Side-chain swaps in a nanobody against a RelE/ParE family toxin

The target is a type II toxin-antitoxin system RelE/ParE family toxin from an Anaerolineae bacterium.

Target sequence: MAGYKVVLSKRASKGLARLSPAARRTAEQVIETYLTTTPLTPIPGKTKRLRGKLAYLMQYDLSYGDRLWYWVDQAEHKVYIEYIGPHP

Starting nanobody, numbered sequentially along the chain: EVQLVESGGGLVQAGGSLRLSCAASGFTISNALVYWYRQAPGKEREWVAAIYMDGDTDYADSVKGRFTISRDNSKNTVYLQMNSLKPEDTAVYYCNVLALGKTGSIKTYWGQGTQVTVSS

Modelled complex:
């Protein structure tokens, strides 16, 4: 089964670096276990679509106050992570 | 096997300089996101600097203007030039690599750390 390739934007890369050690471990696990395998399957209480001009983005709730924003290119089998960190 | 080896730490007086090295083996350093972190006794590890695949760099506010991260692809090595050192810079410095694998997964590697001690 083909997985998804995850691509971090520069903004997301900066955000990942600034997370607490525990939050960073959680983000890495989400990337490895969810985003590379079944990123189109919603997880109640964890994932939601953003609103307004950000409606092309999904949010994954990492921990208290931290989130990961992403969108899925099904045609290319890629997941683009646009932001990691606290509520902007 | 992937390995990261930091070196260049030591004891230095406040105001002095050190250059840390992170030598990589088992992968090509230019294909990865490379960070420096540091950890002082009794504190959480904190991010210090980053060099991205395109060569762009970024720094924590506490080190801007004093520290410079750079990469030498021919030596497969990332450097941290630390100038105007302060006692507050005393810590174990770690290089950290996020490599994007062909299968789409992220692989994270940490070096063993190198001690930097700045006396006043």
């Amino acid at each position: 089964m083909a997985g998804y390739k995850v691509v971090l934007s520069k903004r997301a890369s900066k955000g990942l670096a600034r997370l607490s050690p525990a939050a960073r471990r959680t983000a890495e696990q989400v990337i490895e276990t969810y985003l590379t395998t079944t990123p189109l399957t919603p997880i109640p209480g964890k994932t939601k679509r953003l609103r307004g001009k950000l409606a092309y983005l999904m949010q994954y709730d990492l921990s208290y106050g931290d989130r990961l924003w992403y969108w899925v290119d099904q045609a290319e089998h890629k997941v683009y992570i646009e932001y990691i960190g606290p509520h902007p | 096997e992937v390995q990261l080896v930091e070196s260049g730490g030591g004891l230095v007086q406040a105001g002095g300089s050190l250059r840390l090295s992170c030598a990589a083996s088992g992968f090509t350093i230019s294909n990865a996101l490379v960070y420096w972190y540091r950890q002082a006794p009794g504190k959480e590890r904190e991010w210090v600097a980053a060099i991205y695949m395109d060569g762009d760099t970024d720094y924590a506010d506490s080190v801007k203007g004093r520290f410079t991260i750079s990469r030498d692809n021919s030596k497969n090595t990332v450097y941290l030039q630390m100038n105007s050192l302060k006692p507050e810079d005393t810590a174990v410095y770690y290089c950290n690599v996020l490599a994007l694998g062909k299968t789409g997964s992220i692989k994270t590697y940490w070096g063993q750390g190198t001690q930097v001690t700045v006396s006043s």

All structures and changes in binding described here are computed predictions, and none has been checked by experiment.

What happens when the starting nanobody receives L33→I/T103→D/T108→F? L33 in CDR1 grazes the target's S13. In CDR3, T103 has no steady contact, and T108 just reaches the target's R24 and E28.

Prediction: A predicted gain, and this variant becomes the reference, the design that later swaps build on. F108 lies against the target's L16, E28, I31 and E32, while I33 and D103 only brush S13 and K5, respectively. The binder's W110 gains a hydrogen bond to E28, and its D58 loses a salt bridge to K14. The ring covering a partly hydrophobic helical surface is a plausible cause, but the swaps come together and cannot be credited separately.

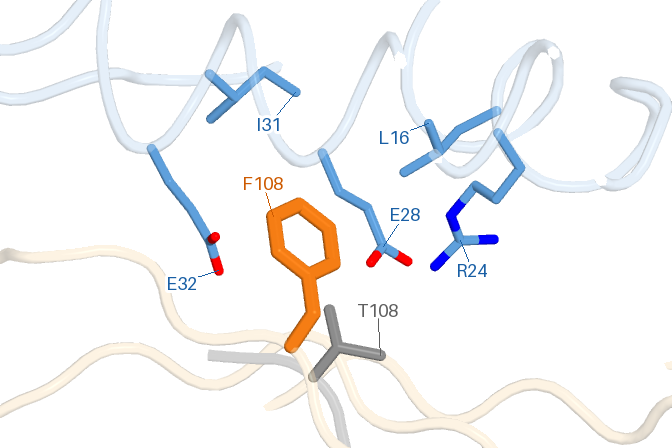
T108→F beside the target's L16, R24, E28, I31 and E32, with the old side chain in gray, the new one in orange and target residues in blue. Only one of the repeated predictions is pictured each time, with dashes for its possible hydrogen bonds; only those that persist from model to model count as bonds in the text.

How does K107→Q fare in CDR3, where the lysine makes slight contact with the target's E32?

Prediction: Predicted affinity falls, so the reference keeps K107. Glutamine finds no steady partner, and the binder's W110 loses its hydrogen bond to the target's E28. A positive charge near this acidic stretch may help even without a salt bridge.

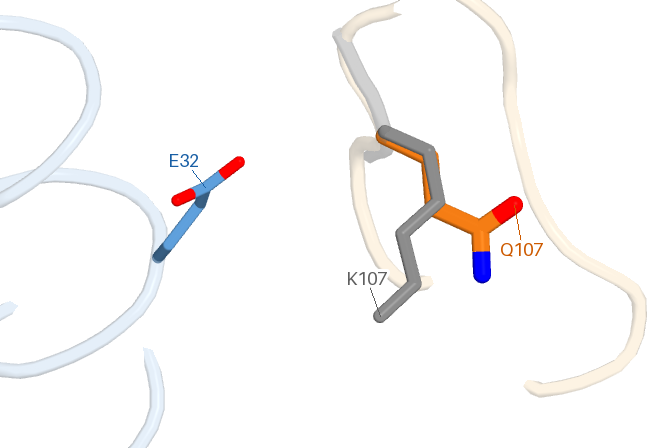
K107→Q near the target's E32.

What is the effect of I106→L, at a CDR3 residue resting against the target's V6 and I31?

Prediction: The variant is about level by the score, and I106 stays. Leucine reaches the same residues. Elsewhere, the binder's D56 and K107 settle against the target's K10 and E32, while its Y37 loses hold of A17. This hydrophobic patch seems to accept either branching pattern.

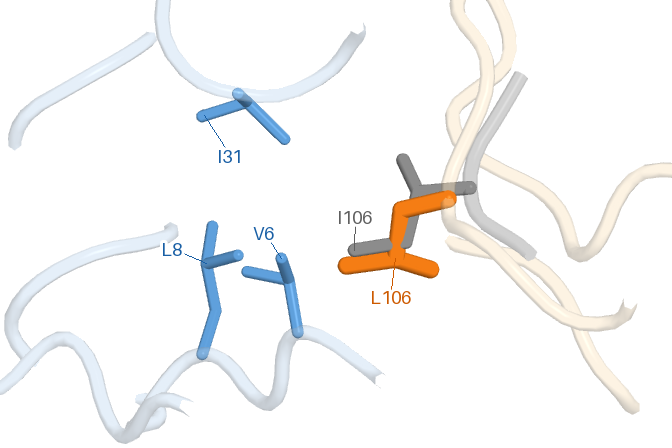
I106→L with the target's V6, L8 and I31.

What about F108→L, which replaces the CDR3 ring lying across the target's L16, E28, I31 and E32?

Prediction: A large predicted loss, and F108 is kept. The variant cannot be placed reliably on the target, so its contacts are unknown. Leucine is hydrophobic too, which suggests that this site needs the size or flat face of the ring.

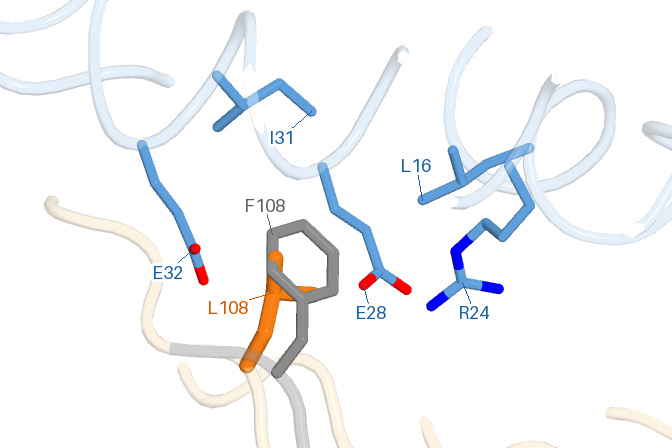
F108→L with the target's L16, R24, E28, I31 and E32.

In CDR2, D56 forms a salt bridge with the target's K10. What does D56→L do?

Prediction: Predicted affinity decreases sharply, and the swap is dropped. Leucine makes only glancing contact with K10. It is close to aspartate in shape but cannot pair with the lysine's amino group, so the missing charge is the likely cause.

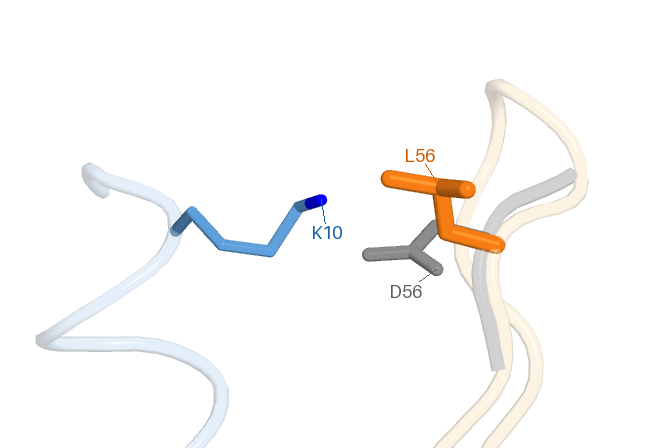
D56→L next to the target's K10.

The binder's D54, also in CDR2, forms its own salt bridge with the target's K10. How does D54→T compare with the reference?

Prediction: It is predicted to bind worse, and D54 remains. Threonine has no lasting contact with the target. A small polar group apparently cannot replace the carboxylate, even with D56 still available to the lysine.

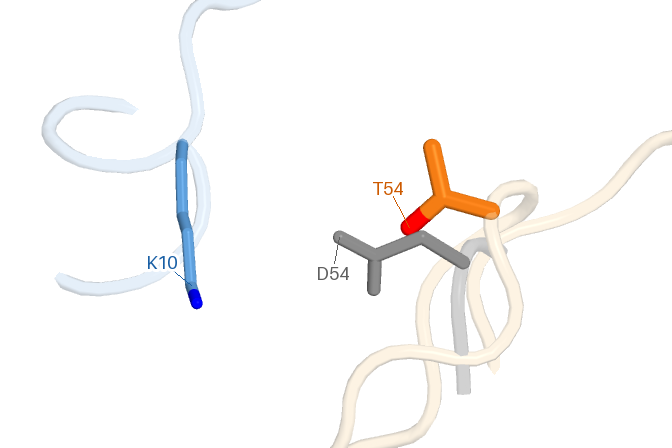
D54→T next to the target's K10.

What follows from Y59→W, at a CDR2 position that only skims the target's R18?

Prediction: Predicted affinity is essentially unchanged, and the reference retains Y59. Tryptophan skims R18 just as lightly. The position is probably too peripheral for a larger ring to matter.

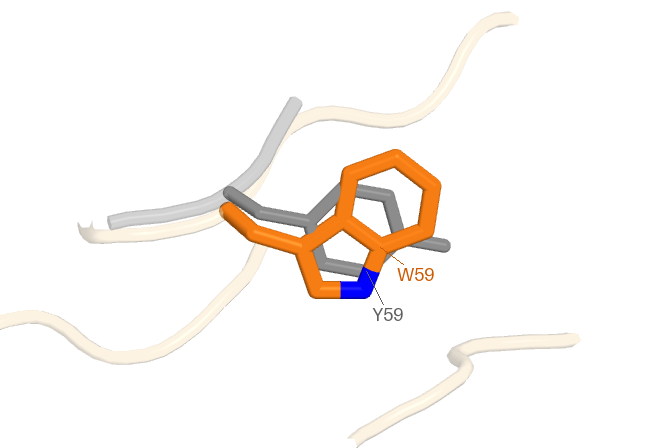
Y59→W, with no target residue close enough to be drawn.

S105 in CDR3 has no steady contact with the target. What does S105→Y bring?

Prediction: Predicted affinity rises, and the variant becomes the reference. Tyrosine hydrogen bonds to the backbone of the target's G3 and lies against G3, Y4, K5 and T36. The gain probably comes from giving an idle position a hold on the target's N-terminal segment.

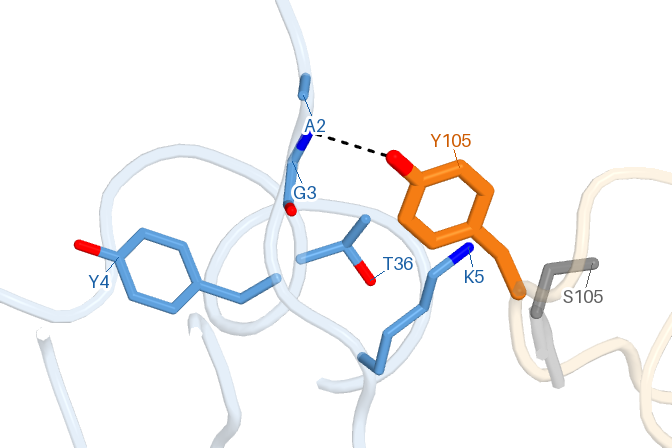
S105→Y with the target's A2, G3, Y4, K5 and T36.

With Y105 next door, the binder's I106 leans on the target's I31. How does I106→L fare in this setting?

Prediction: Again there is no clear predicted change, and I106 stays. Leucine contacts the target's V6 instead of I31. The binder's F108 adds contact with R24, and its Y37 loses a hydrogen bond to the backbone of A17. The exact fit at 106 appears to matter little between these similar side chains.

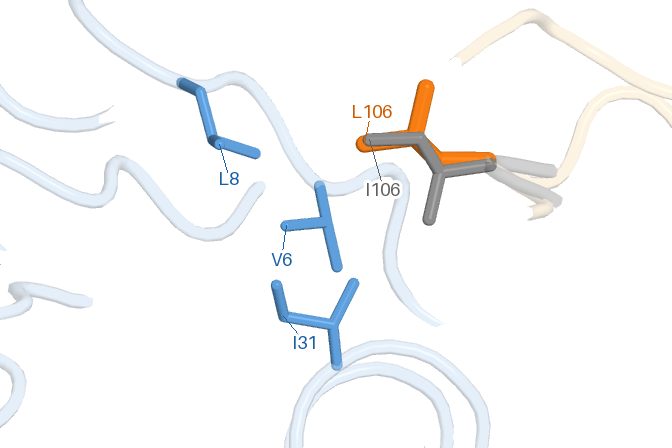
I106→L with the target's V6, L8 and I31.

What does Y105→R do, given that the tyrosine bonds to the backbone of the target's G3 and also touches Y4, K5 and T36?

Prediction: The variant is inferior by the score and is set aside. Arginine hydrogen bonds to T36 but gives up the N-terminal segment, and the binder's L98 loses contact with the target's L8. Its positive charge may be unwelcome so near K5.

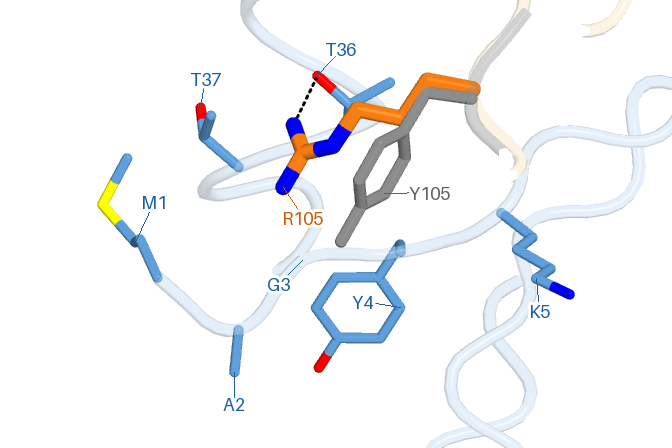
Y105→R with the target's M1 through K5, T36 and T37.

In the reference, D103 of CDR3 makes a backbone hydrogen bond to the target's K5. What is the result of D103→E?

Prediction: Predicted affinity decreases, so D103 is kept. Glutamate lies against K5 and forms a salt bridge with it, but the backbone bond is gone, as is the bond from the binder's Y105 to the target's G3. An exposed ion pair may be worth less than the hydrogen bonds it displaces.

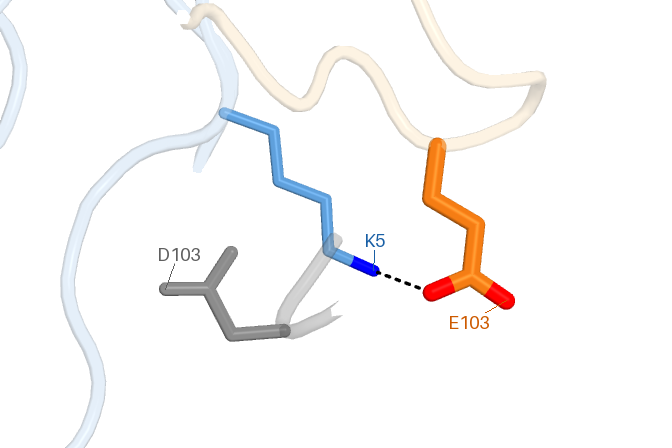
D103→E near the target's K5, with the old binder laid onto the new pose.

Back in CDR2, D56 rests against the target's K10 and forms a salt bridge with it. What happens with D56→R?

Prediction: The variant is predicted to bind far worse and is discarded. Modelling yields no trustworthy arrangement of the complex. Arginine would bring a positive charge toward the target's K10 and K14, and together with the leucine result this points to a need for an acid at 56.

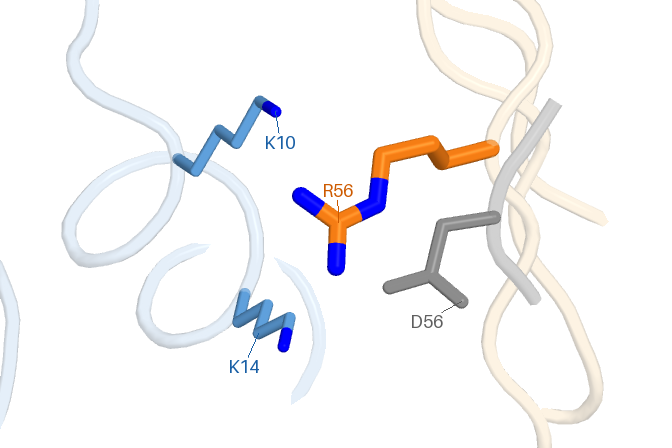
D56→R with the target's K10 and K14.

Y52 in CDR2 lies along the target's K10, S13 and K14. What comes of Y52→F, which removes only the hydroxyl?

Prediction: A predicted loss, leaving Y52 in place. Phenylalanine touches the same residues, so the contacts do not explain the result. The hydroxyl may simply suit these polar surroundings.

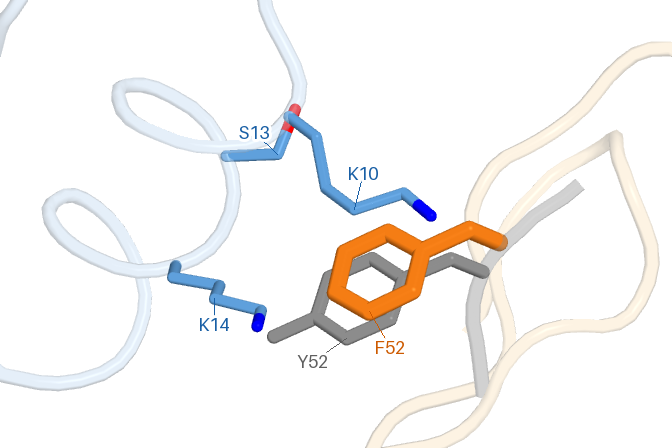
Y52→F with the target's K10, S13 and K14.

N96, at the base of CDR3, hydrogen bonds to the target's R24. How does N96→W fare?

Prediction: Predicted affinity increases greatly, and this variant is the new reference. Tryptophan fits against the target's L16, R24 and E28 and hydrogen bonds to E28. The binder's Y37 and W110 lose their hydrogen bonds to R24 and E28, respectively. The indole likely more than compensates by covering the leucine and the nonpolar stems of the charged residues while offering its NH to the glutamate.

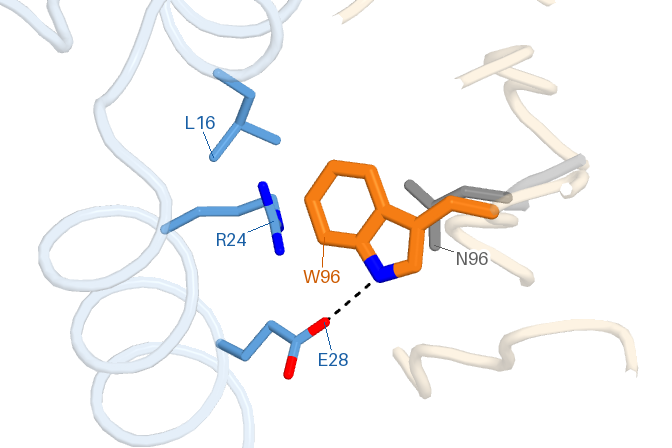
N96→W with the target's L16, R24 and E28.

D58 in CDR2 now forms a salt bridge with the target's R18. What is the effect of D58→W?

Prediction: This variant is predicted to bind worse, and D58 stays. Tryptophan lies against the target's K10, S13 and K14, and the binder's Y52 shifts from K14 toward L8 and S9. The binder's E44 gains a salt bridge to R25, but its Y105 loses contact with Y4 and K5. The new surface probably fails to repay the lost R18 pairing and the disturbance elsewhere.

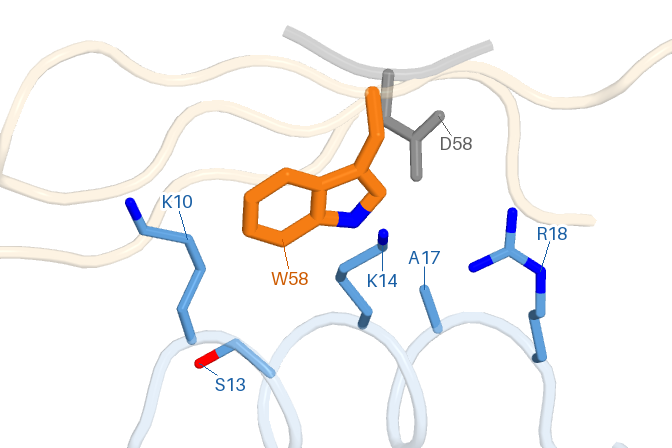
D58→W with the target's K10, S13, K14, A17 and R18.

The binder's W96 sits against the target's L16, R24 and E28 and hydrogen bonds to E28. What does W96→R do?

Prediction: Predicted affinity falls steeply, and W96 is retained. No dependable binding geometry emerges. Arginine could in principle pair with E28, but it would also put a positive charge beside R24 and probably cover L16 poorly.

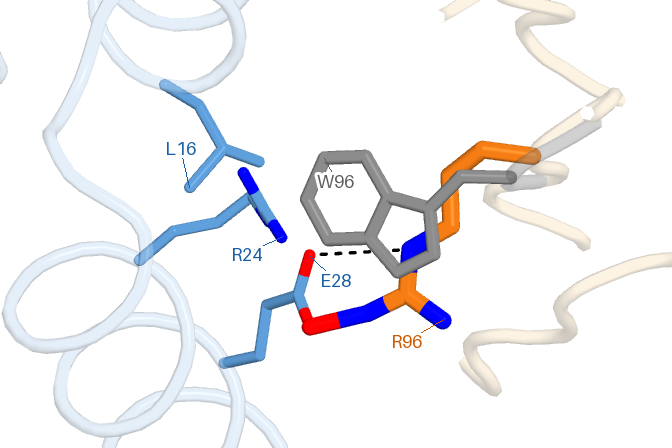
W96→R with the target's L16, R24 and E28.

How does Y105→N compare, when the binder's tyrosine still bonds to the backbone of the target's G3 and touches Y4, K5 and T36?

Prediction: The two are about even by the score, so the reference keeps Y105. Asparagine hydrogen bonds to the target's K5, and the binder's D103 gains a backbone bond to that residue, while its D58 loses the salt bridge to R18. The ring is apparently dispensable here if neutral polar contacts hold the N-terminal segment instead.

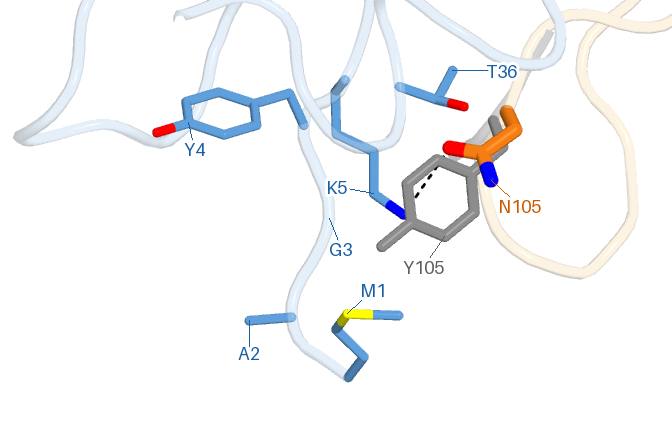
Y105→N with the target's M1 through K5 and T36.

What is the outcome of I106→E, where the binder's isoleucine lies against the target's V6 and I31?

Prediction: A large predicted loss, and I106 remains. Glutamate turns toward the target's K5 and T36, forming a salt bridge with K5. The binder's L98 moves from L8 to I31, and its Y105 touches T37 but loses Y4 and the bond to G3. The charge seems to avoid the hydrophobic patch that both isoleucine and leucine occupy, unsettling the loop.

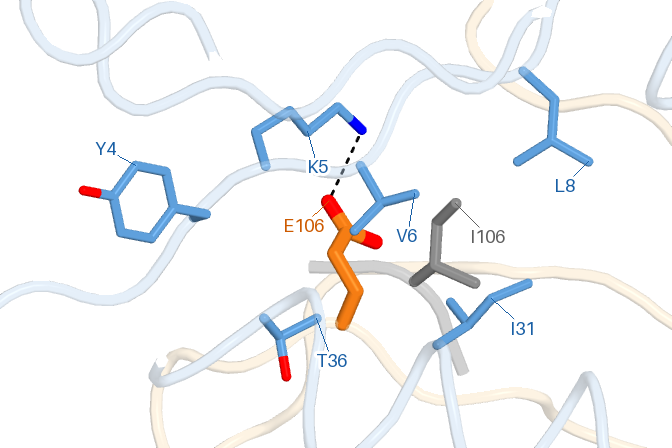
I106→E with the target's Y4, K5, V6, L8, I31 and T36.

The best design overall carries L33→I/N96→W/T103→D/S105→Y/T108→F. It is predicted to bind far better than the starting nanobody, and its interface is modelled with confidence.

Final sequence: EVQLVESGGGLVQAGGSLRLSCAASGFTISNAIVYWYRQAPGKEREWVAAIYMDGDTDYADSVKGRFTISRDNSKNTVYLQMNSLKPEDTAVYYCWVLALGKDGYIKFYWGQGTQVTVSS

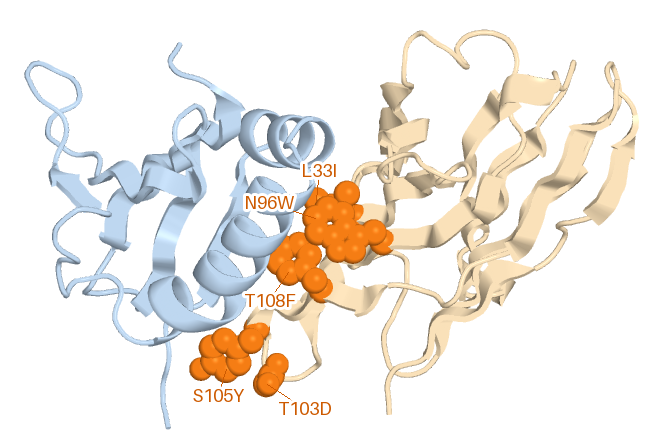
The final complex, with the target in pale blue, the binder in pale orange and the side chains that differ from the start as orange spheres.

Against this target, the predictions favor large aromatic side chains in CDR3 over the helical surface formed by L16, R24, E28, I31 and E32. That means tryptophan at binder position 96, where it can also bond to E28, and phenylalanine at 108. Position 106 needs a hydrophobic residue, isoleucine or leucine, for the target's V6 and I31. At 105, tyrosine or asparagine can hold the target's N-terminal segment, and aspartate at 103 and lysine at 107 are preferred to the alternatives tried.

In CDR2, the predictions favor aspartates at 54 and 56 for the target's K10, another at 58 near K14 and R18, and tyrosine at 52 alongside them. They disfavor removing those acids, placing arginine at 56, 96 or 105, shrinking the ring at 108 to leucine, and putting an acid at 106. A new salt bridge to the target's K5 brings no predicted benefit when it comes at the expense of the loop's existing contacts.